Side-chain variation in a nanobody directed at YxiS

The target is YxiS from Aneurinibacillus: MKEKKKVLEQKVTEIYKQDTNAMVLVFAQWCINHGLDPVSVYEEAYPEQTIPVELKSMLALTVPKEEAGDIALEMLMNVLLAFDNECLAAVVQQKAEAIKKR

The starting nanobody is: EVQLVESGGGLVQPGGSLRLSCAASGFTVSTYDTGWFRQAPGQEREFVALIRRRGGATDYEDSAKGRFTISRDNAKNTVYLQMNSLKPEDTGVYFCAARDTGDPLGLIFQYWGQGTQVTVSS

A model of the two together, with the target as the first chain:
Amino acid sequence: MKEKKKVLEQKVTEIYKQDTNAMVLVFAQWCINHGLDPVSVYEEAYPEQTIPVELKSMLALTVPKEEAGDIALEMLMNVLLAFDNECLAAVVQQKAEAIKKR
Amino acid sequence: EVQLVESGGGLVQPGGSLRLSCAASGFTVSTYDTGWFRQAPGQEREFVALIRRRGGATDYEDSAKGRFTISRDNAKNTVYLQMNSLKPEDTGVYFCAARDTGDPLGLIFQYWGQGTQVTVSS
């Protein structure tokens, strides 16, 4: 069972690495799953930028956390870094560490 | 076998209306999220509208709000996109797509139709 889950997670990660919209969607959903506002997290990483149209569009495609599967932090970090989103990845890591201390 | 078949596309003048249909087979349309996406030549596929399996709640991308309406007819196993006040920038191939949010890949739309062309030109 662990082997099958690991294979599925690797497949999902590769899909998200190939599509900017998919990357944005998985980021937004991770935030929602952890009670975070994706817009606020984005603004923290990029305070001098306007909110991208892609983020606004992808917010409409998120689901309540009760309907979402788990999104592993490692998977999200790999996807963000594949698109050179180092600032966003850093903020995500900081938020994840704060959640652990709760 | 899950299939989605779009129809209703065509050539229309600015300000006109079209109704797109997405006939689903191989699954009950009310048990999946169903959405409409569009793609103009040389551009990435864009989200347009979503109707959710739970409660039939809808969401739209900003430029579609107030002009487009997504709906579902469970008896016909069909999802519709009513497009009003069409603009040249609405031109593209419109795809119906479905996702099972209970699936491990459930955030991704797994099932796609072949697309129907919408052209808005004066």

The site combines helical residues of the target, including Leu25, Gln29, Leu61 and Glu67, with neighbouring loops. In the starting complex, the binder's Phe37, Phe47, Leu50 and Phe109 gather around target Leu61, while its CDR2 and CDR3 loops supply arginines that engage the target's backbone and Glu67. Residues are numbered sequentially along each chain, not by an antibody scheme. All structures are computed, and each effect on binding is judged from the modelled interface, not measured.

R54S and F109L together are predicted to impair binding relative to the start. Binder Arg54 had formed a salt bridge with target Glu67, which serine cannot reproduce, and Phe109 had rested against target Leu61. The mutant cannot be placed reliably, and either loss could be responsible.

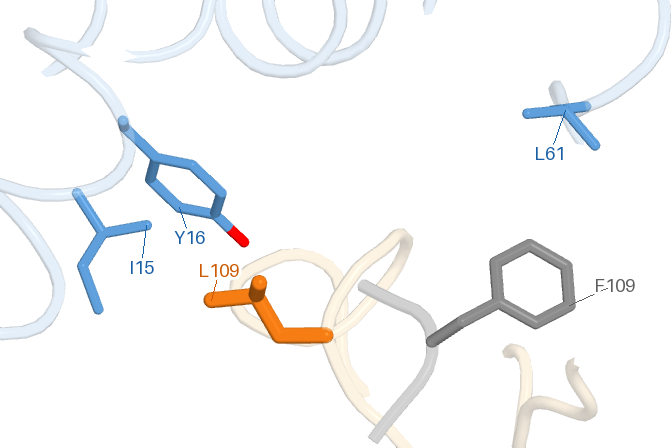
F109L near target Ile15, Tyr16 and Leu61, with the old side chain gray, the new one orange and target residues blue. The close-ups each come from a single predicted structure, whose polar contacts are dashed; the text counts only contacts that most of the models share.

With D103E and L105R in place, the binder is predicted to outperform the start, and becomes the running best. The contacts do not explain why: Glu103 approaches the like charge of target Asp70, and Arg105 only grazes target Leu8 and Val12, where leucine had packed against the latter.

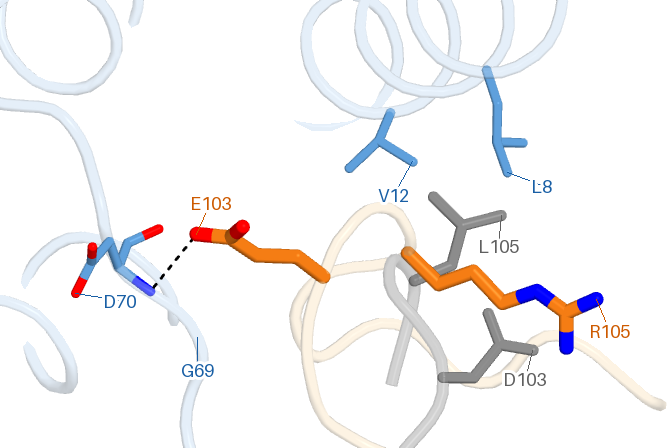
L105R and D103E beside target Leu8, Val12, Gly69 and Asp70.

When R52K, R53E and L107F are introduced, predicted binding declines sharply, leaving no dependable pose. Lysine may not reproduce the hydrogen bonds from Arg52 to the backbone of target Ala60 and Thr62. Glu53 could also repel target Glu67, and Phe107 could crowd target Leu25 and Gln29.

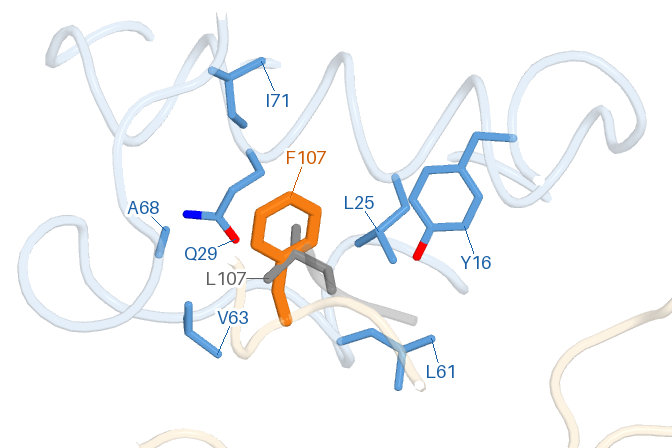
L107F among target Tyr16, Leu25, Gln29 and Ile71.

A57S, P104G and L107V amount to a predicted impairment. Binder position 57 stays out of steady contact, and Val107 still meets target Leu25 and Gln29 but lacks the earlier backbone bond to target Tyr16. Gly104 gives up proline's packing against target Leu8 and Glu9, and may loosen CDR3.

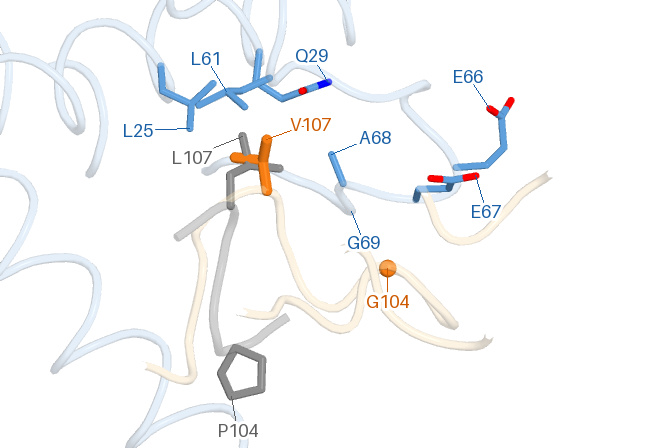
L107V and P104G with target Leu25, Gln29 and Glu66 to Gly69.

Carrying G102R, L107V and I108L, the binder is expected to outperform the running best, and all three edits are kept. Arg102, like glycine, only brushes the target, and Val107 stays against target Leu25 and Gln29. Position 108 moves from target Ile15 and Tyr16 to Ala22 and Val26. Binder Phe47 and Asp59 lose their packing against target Ala60, but Thr101 and Arg105 gain backbone-to-backbone hydrogen bonds with target Gly69 and Asp70, respectively, and Arg105 reaches target Met75. This reseating of CDR3 plausibly explains the gain.

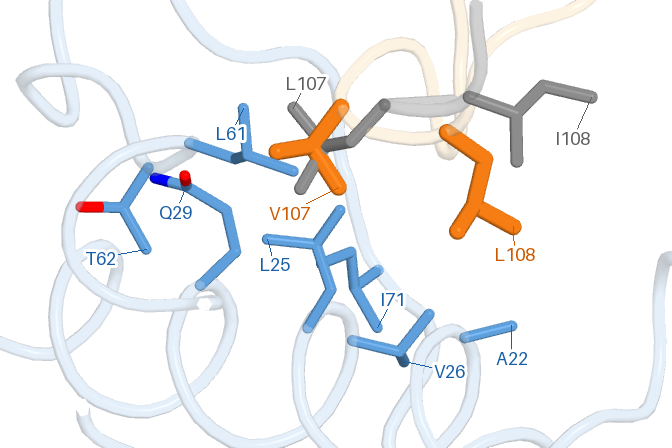
L107V and I108L with target Ala22, Leu25, Val26 and Gln29.

When R54M, R99Y and L108W enter the running best, modelled binding falls steeply and no credible pose emerges. The edits remove the salt bridge to target Glu67 and the arginine that bonds to the backbone of target Leu61. Tryptophan may also be too bulky beside target Ala22 and Val26.

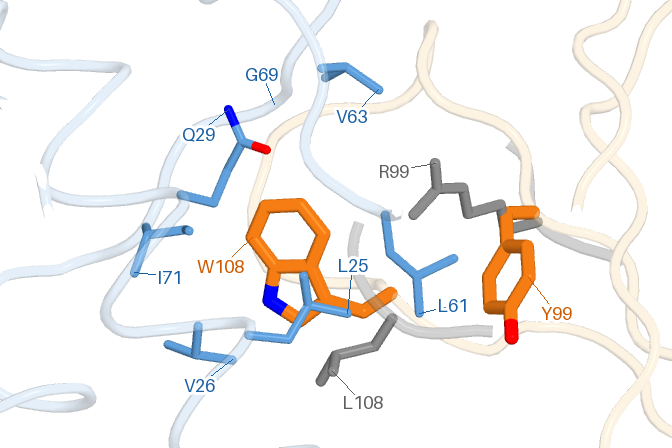
L108W and R99Y laid onto the earlier pose, near target Leu25, Val26 and Leu61.

L50W, R54S and V107Y are expected to weaken binding. Trp50 hydrogen-bonds to the backbone of target Ala60, and Tyr107 to that of target Gly69, both with broader packing. However, the pose shifts, Ser54 meets target Glu67 without a salt bridge, and binder Arg52 loses its bond to target Ala60. The added bulk seems not to repay what is lost.

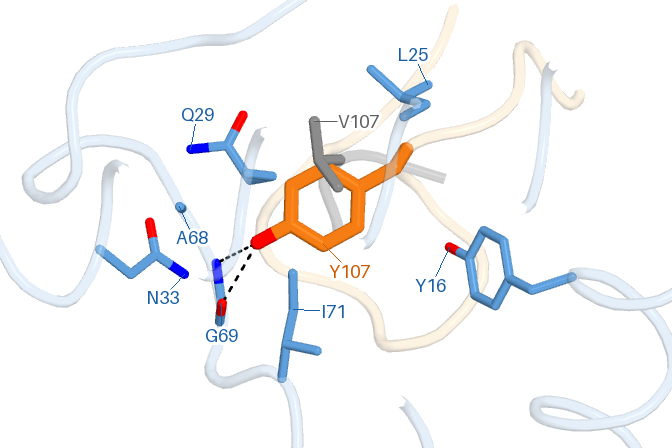
V107Y among target Tyr16, Leu25, Gln29, Gly69 and Ile71.

With R54K, R99K and R105L, the binder is predicted to fall far below the running best, and its placement is uncertain. Lysine preserves the charges facing target Glu67 and Leu61, so arginine's reach and branched hydrogen-bonding group may matter, although the edit at 105 confounds this reading.

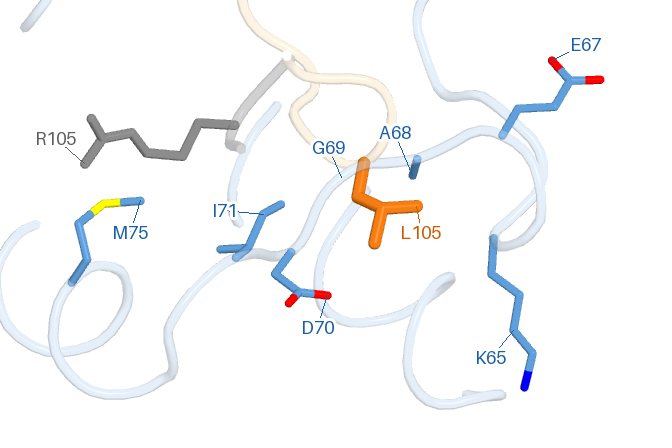
R105L laid onto the earlier pose, near target Asp70, Ile71 and Met75.

Introducing R53S, R99P and V107L greatly reduces predicted binding, with no trustworthy pose to inspect. Proline cannot donate the hydrogen bond that Arg99 gave to target Leu61, and it may distort the base of CDR3. Binder Arg53 had only marginal contact to lose.

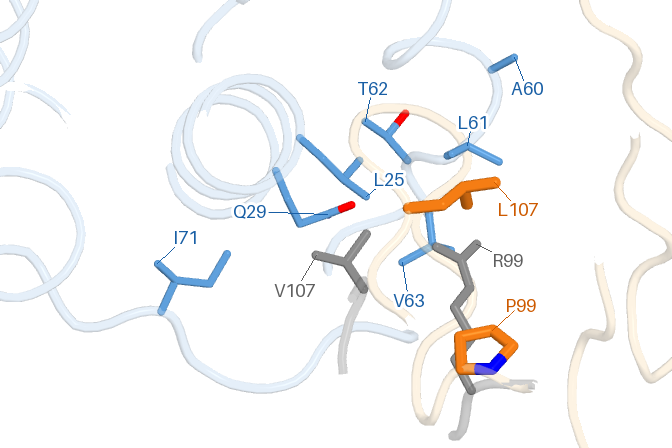
V107L and R99P laid onto the earlier pose, near target Leu25, Gln29 and Leu61.

R99L and E103S bring a large predicted impairment. The binder adopts a different pose, with Leu99 against target Tyr16 and Ser103 out of steady contact. Since Glu103 had only skimmed target Gly69, the lost bond to the backbone of target Leu61 is the likelier cause.

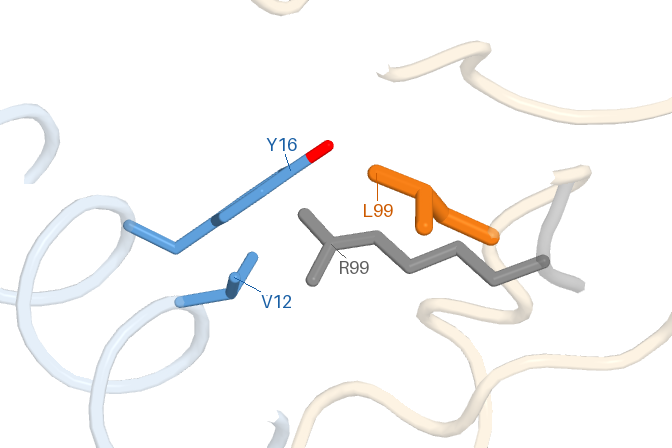
R99L near target Val12 and Tyr16, with the old binder laid onto the new pose.

With E103D, P104G and R105L in place, the binder is expected to underperform the running best. Leu105 lies against target Lys11, Ile15, Ile71 and Met75, but the backbone bond to target Asp70 disappears. Binder positions 103 and 104 remain peripheral, so proline may serve mainly to shape the loop.

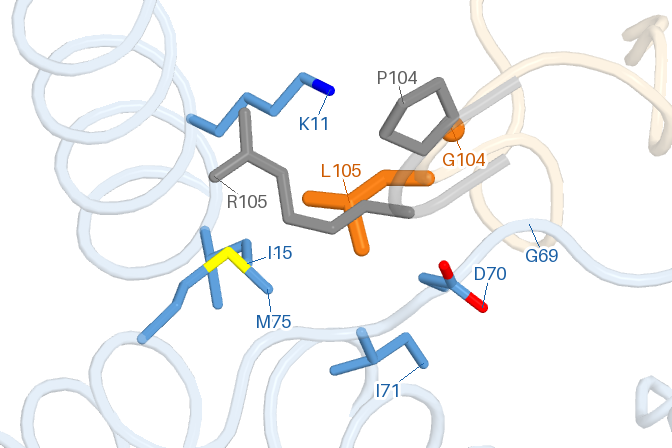
R105L and P104G with target Lys11, Ile15, Asp70, Ile71 and Met75.

When R52N, R102D and E103T are introduced, computed binding drops heavily and the pose is unresolved. Asparagine is probably too short to replace Arg52 at the backbone of target Ala60 and Thr62, while Asp102 would bring negative charge near target Glu67.

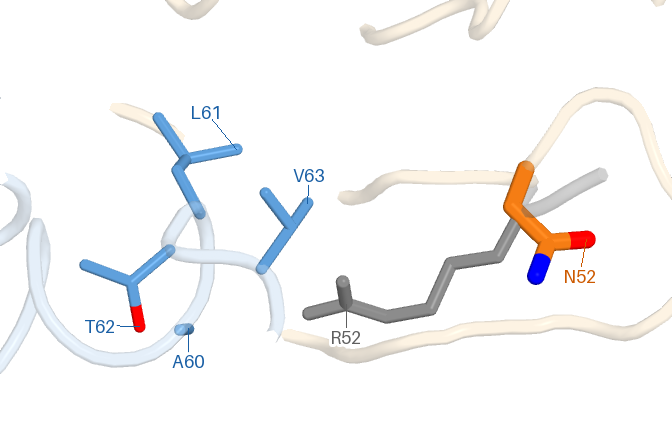
R52N beside target Ala60, Leu61, Thr62 and Val63.

R54Q, R105H and V107S are a predicted setback for binding. His105 retains the backbone bond to target Asp70 and adds a hydrogen bond to target Tyr16. These may be outweighed by neutral Gln54, which cannot form a salt bridge with target Glu67, and by small, polar Ser107 against target Leu25.

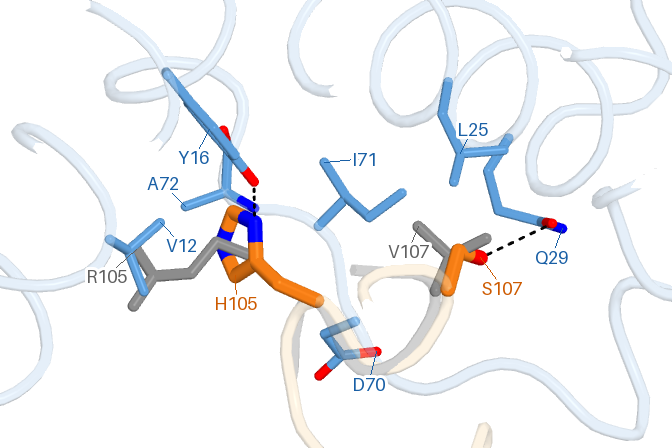
R105H and V107S with target Tyr16, Leu25, Gln29 and Asp70.

Bearing L50S, R54K and T101G, the binder trails the running best by a wide predicted margin. Ser50 scarcely reaches target Leu61, and Lys54 has no steady partner. Gly101 keeps the backbone bond to target Gly69 but loses threonine's contacts with target Val63 and Glu67. The bond to target Asp70 also goes, suggesting that several supports weaken together.

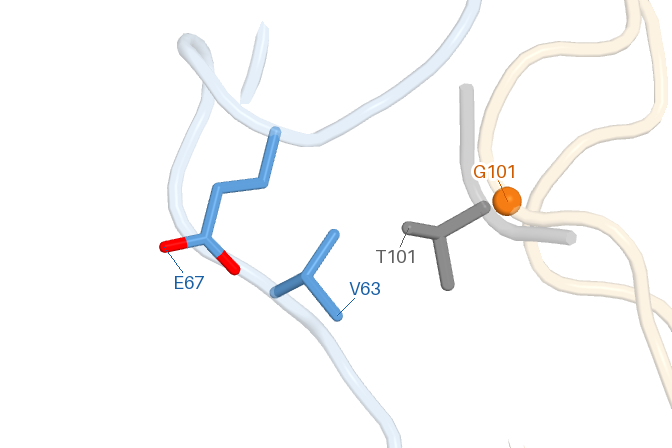
T101G beside target Val63 and Glu67.

When D59W and V107Q are made, predicted binding declines steeply. Trp59 remains at the fringe of target Ala60, and Gln107 extends its position's contacts to target Ile71. The cost may lie elsewhere: binder Arg52 trades its backbone bonds for a salt bridge with target Glu67, and binder Arg105 loses its bond to target Asp70.

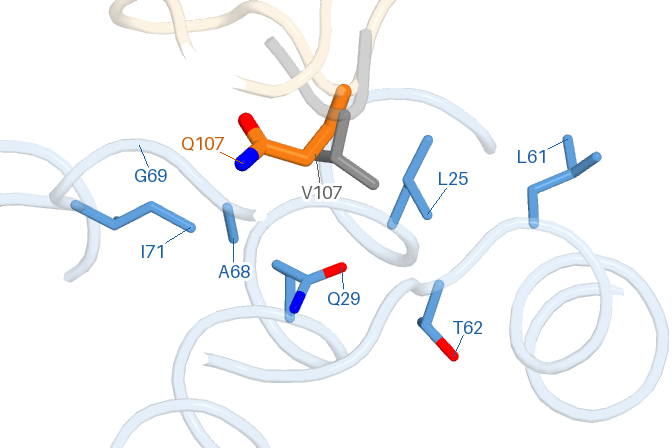
V107Q among target Leu25, Gln29 and Ile71.

R99S and R105E are expected to cause a large loss of binding, and the mutant has no reliable placement. Serine is probably too short to reach the backbone of target Leu61 as binder Arg99 does. Glu105 would also put a negative charge beside target Asp70, where binder Arg105 makes a backbone bond and rests against target Met75.

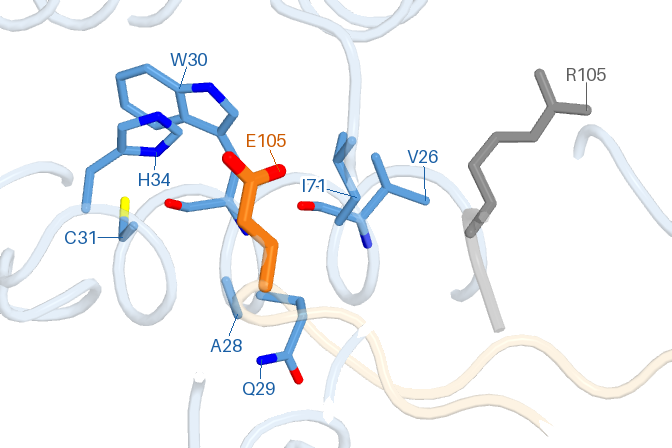
R105E laid onto the earlier pose, near target Val26, Gln29, Trp30 and Ile71.

With L50V, V107Y and L108I in place, the binder is predicted to fare far worse than the running best. Val50 still touches target Leu61, but Tyr107 spreads onto target Val26 and Ile71, while position 108 leaves target Ala22 and Val26 for Tyr16. The bond to target Asp70 is again lost, consistent with an unseated CDR3.

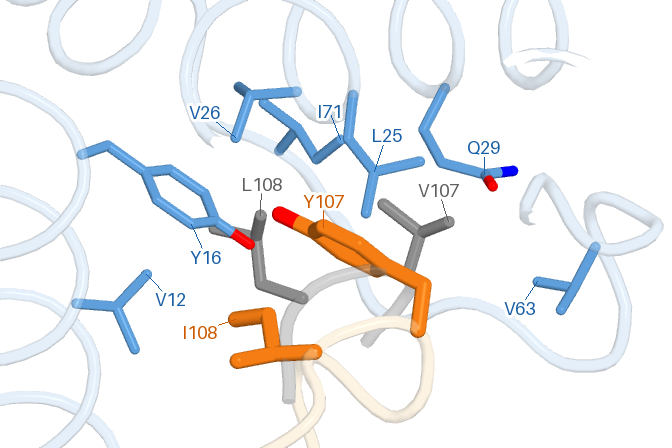
V107Y and L108I among target Tyr16, Leu25, Val26, Gln29 and Ile71.

R52M, T101R and R102T severely impair modelled binding. Met52 cannot supply arginine's hydrogen bonds, and Thr102 has no steady contact. Arg101 gains a salt bridge with target Glu67, but the pose shifts and the bonds to target Gly69 and Asp70 vanish. Charge pairing appears a poor substitute for these backbone contacts.

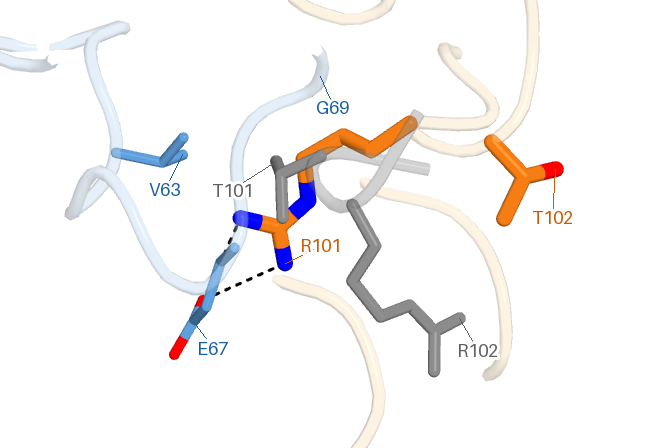
T101R and R102T near target Val63, Glu67 and Gly69.

When Y32L, R53S and R105L are introduced, predicted binding improves, and this mutant becomes the running best. Neither Leu32 nor Ser53 contacts the target steadily. Leu105 settles against the hydrophobic target residues Val26, Ile71 and Met75 while keeping the backbone bond to target Asp70. That combination may explain the gain, though R105L also occurs in poorer mutants and is never tested alone.

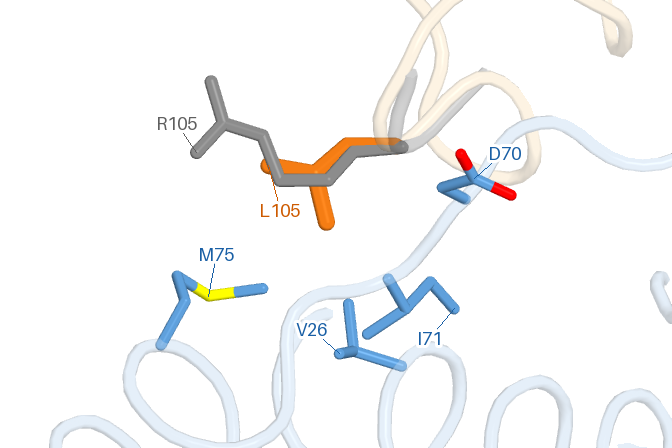
R105L with target Val26, Asp70, Ile71 and Met75.

This last mutant is the best overall: EVQLVESGGGLVQPGGSLRLSCAASGFTVSTLDTGWFRQAPGQEREFVALIRSRGGATDYEDSAKGRFTISRDNAKNTVYLQMNSLKPEDTGVYFCAARDTREPLGVLFQYWGQGTQVTVSS

It differs from the start by Y32L, R53S, G102R, D103E, L107V and I108L. Its predicted binding is far better, and its modelled interface is moderately confident.

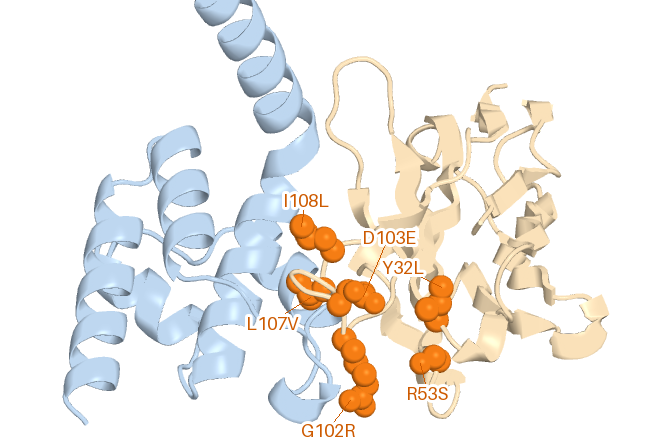
The final complex, with the target pale blue, the binder pale orange and side chains that differ from the start as orange spheres.

The predictions favor a binder that hydrogen-bonds to the target's exposed backbone, although grouped edits make each assignment an inference. Binder Arg52 and Arg99 serve target Ala60 to Thr62, while Thr101 and the backbone at 105 serve target Glu67, Gly69 and Asp70. Moderately sized hydrophobic side chains complete the fit: Leu50, alongside Phe47, on target Leu61; Leu105 on target Val26, Ile71 and Met75; and Val107 and Leu108 on the target helix spanning Ala22 to Gln29. Binder Arg54 is also favored, although its salt bridge is not among the final contacts. The predictions argue against replacing those three arginines, even with lysine, placing glycine at 101 or 104, and putting aromatic or polar side chains at 107.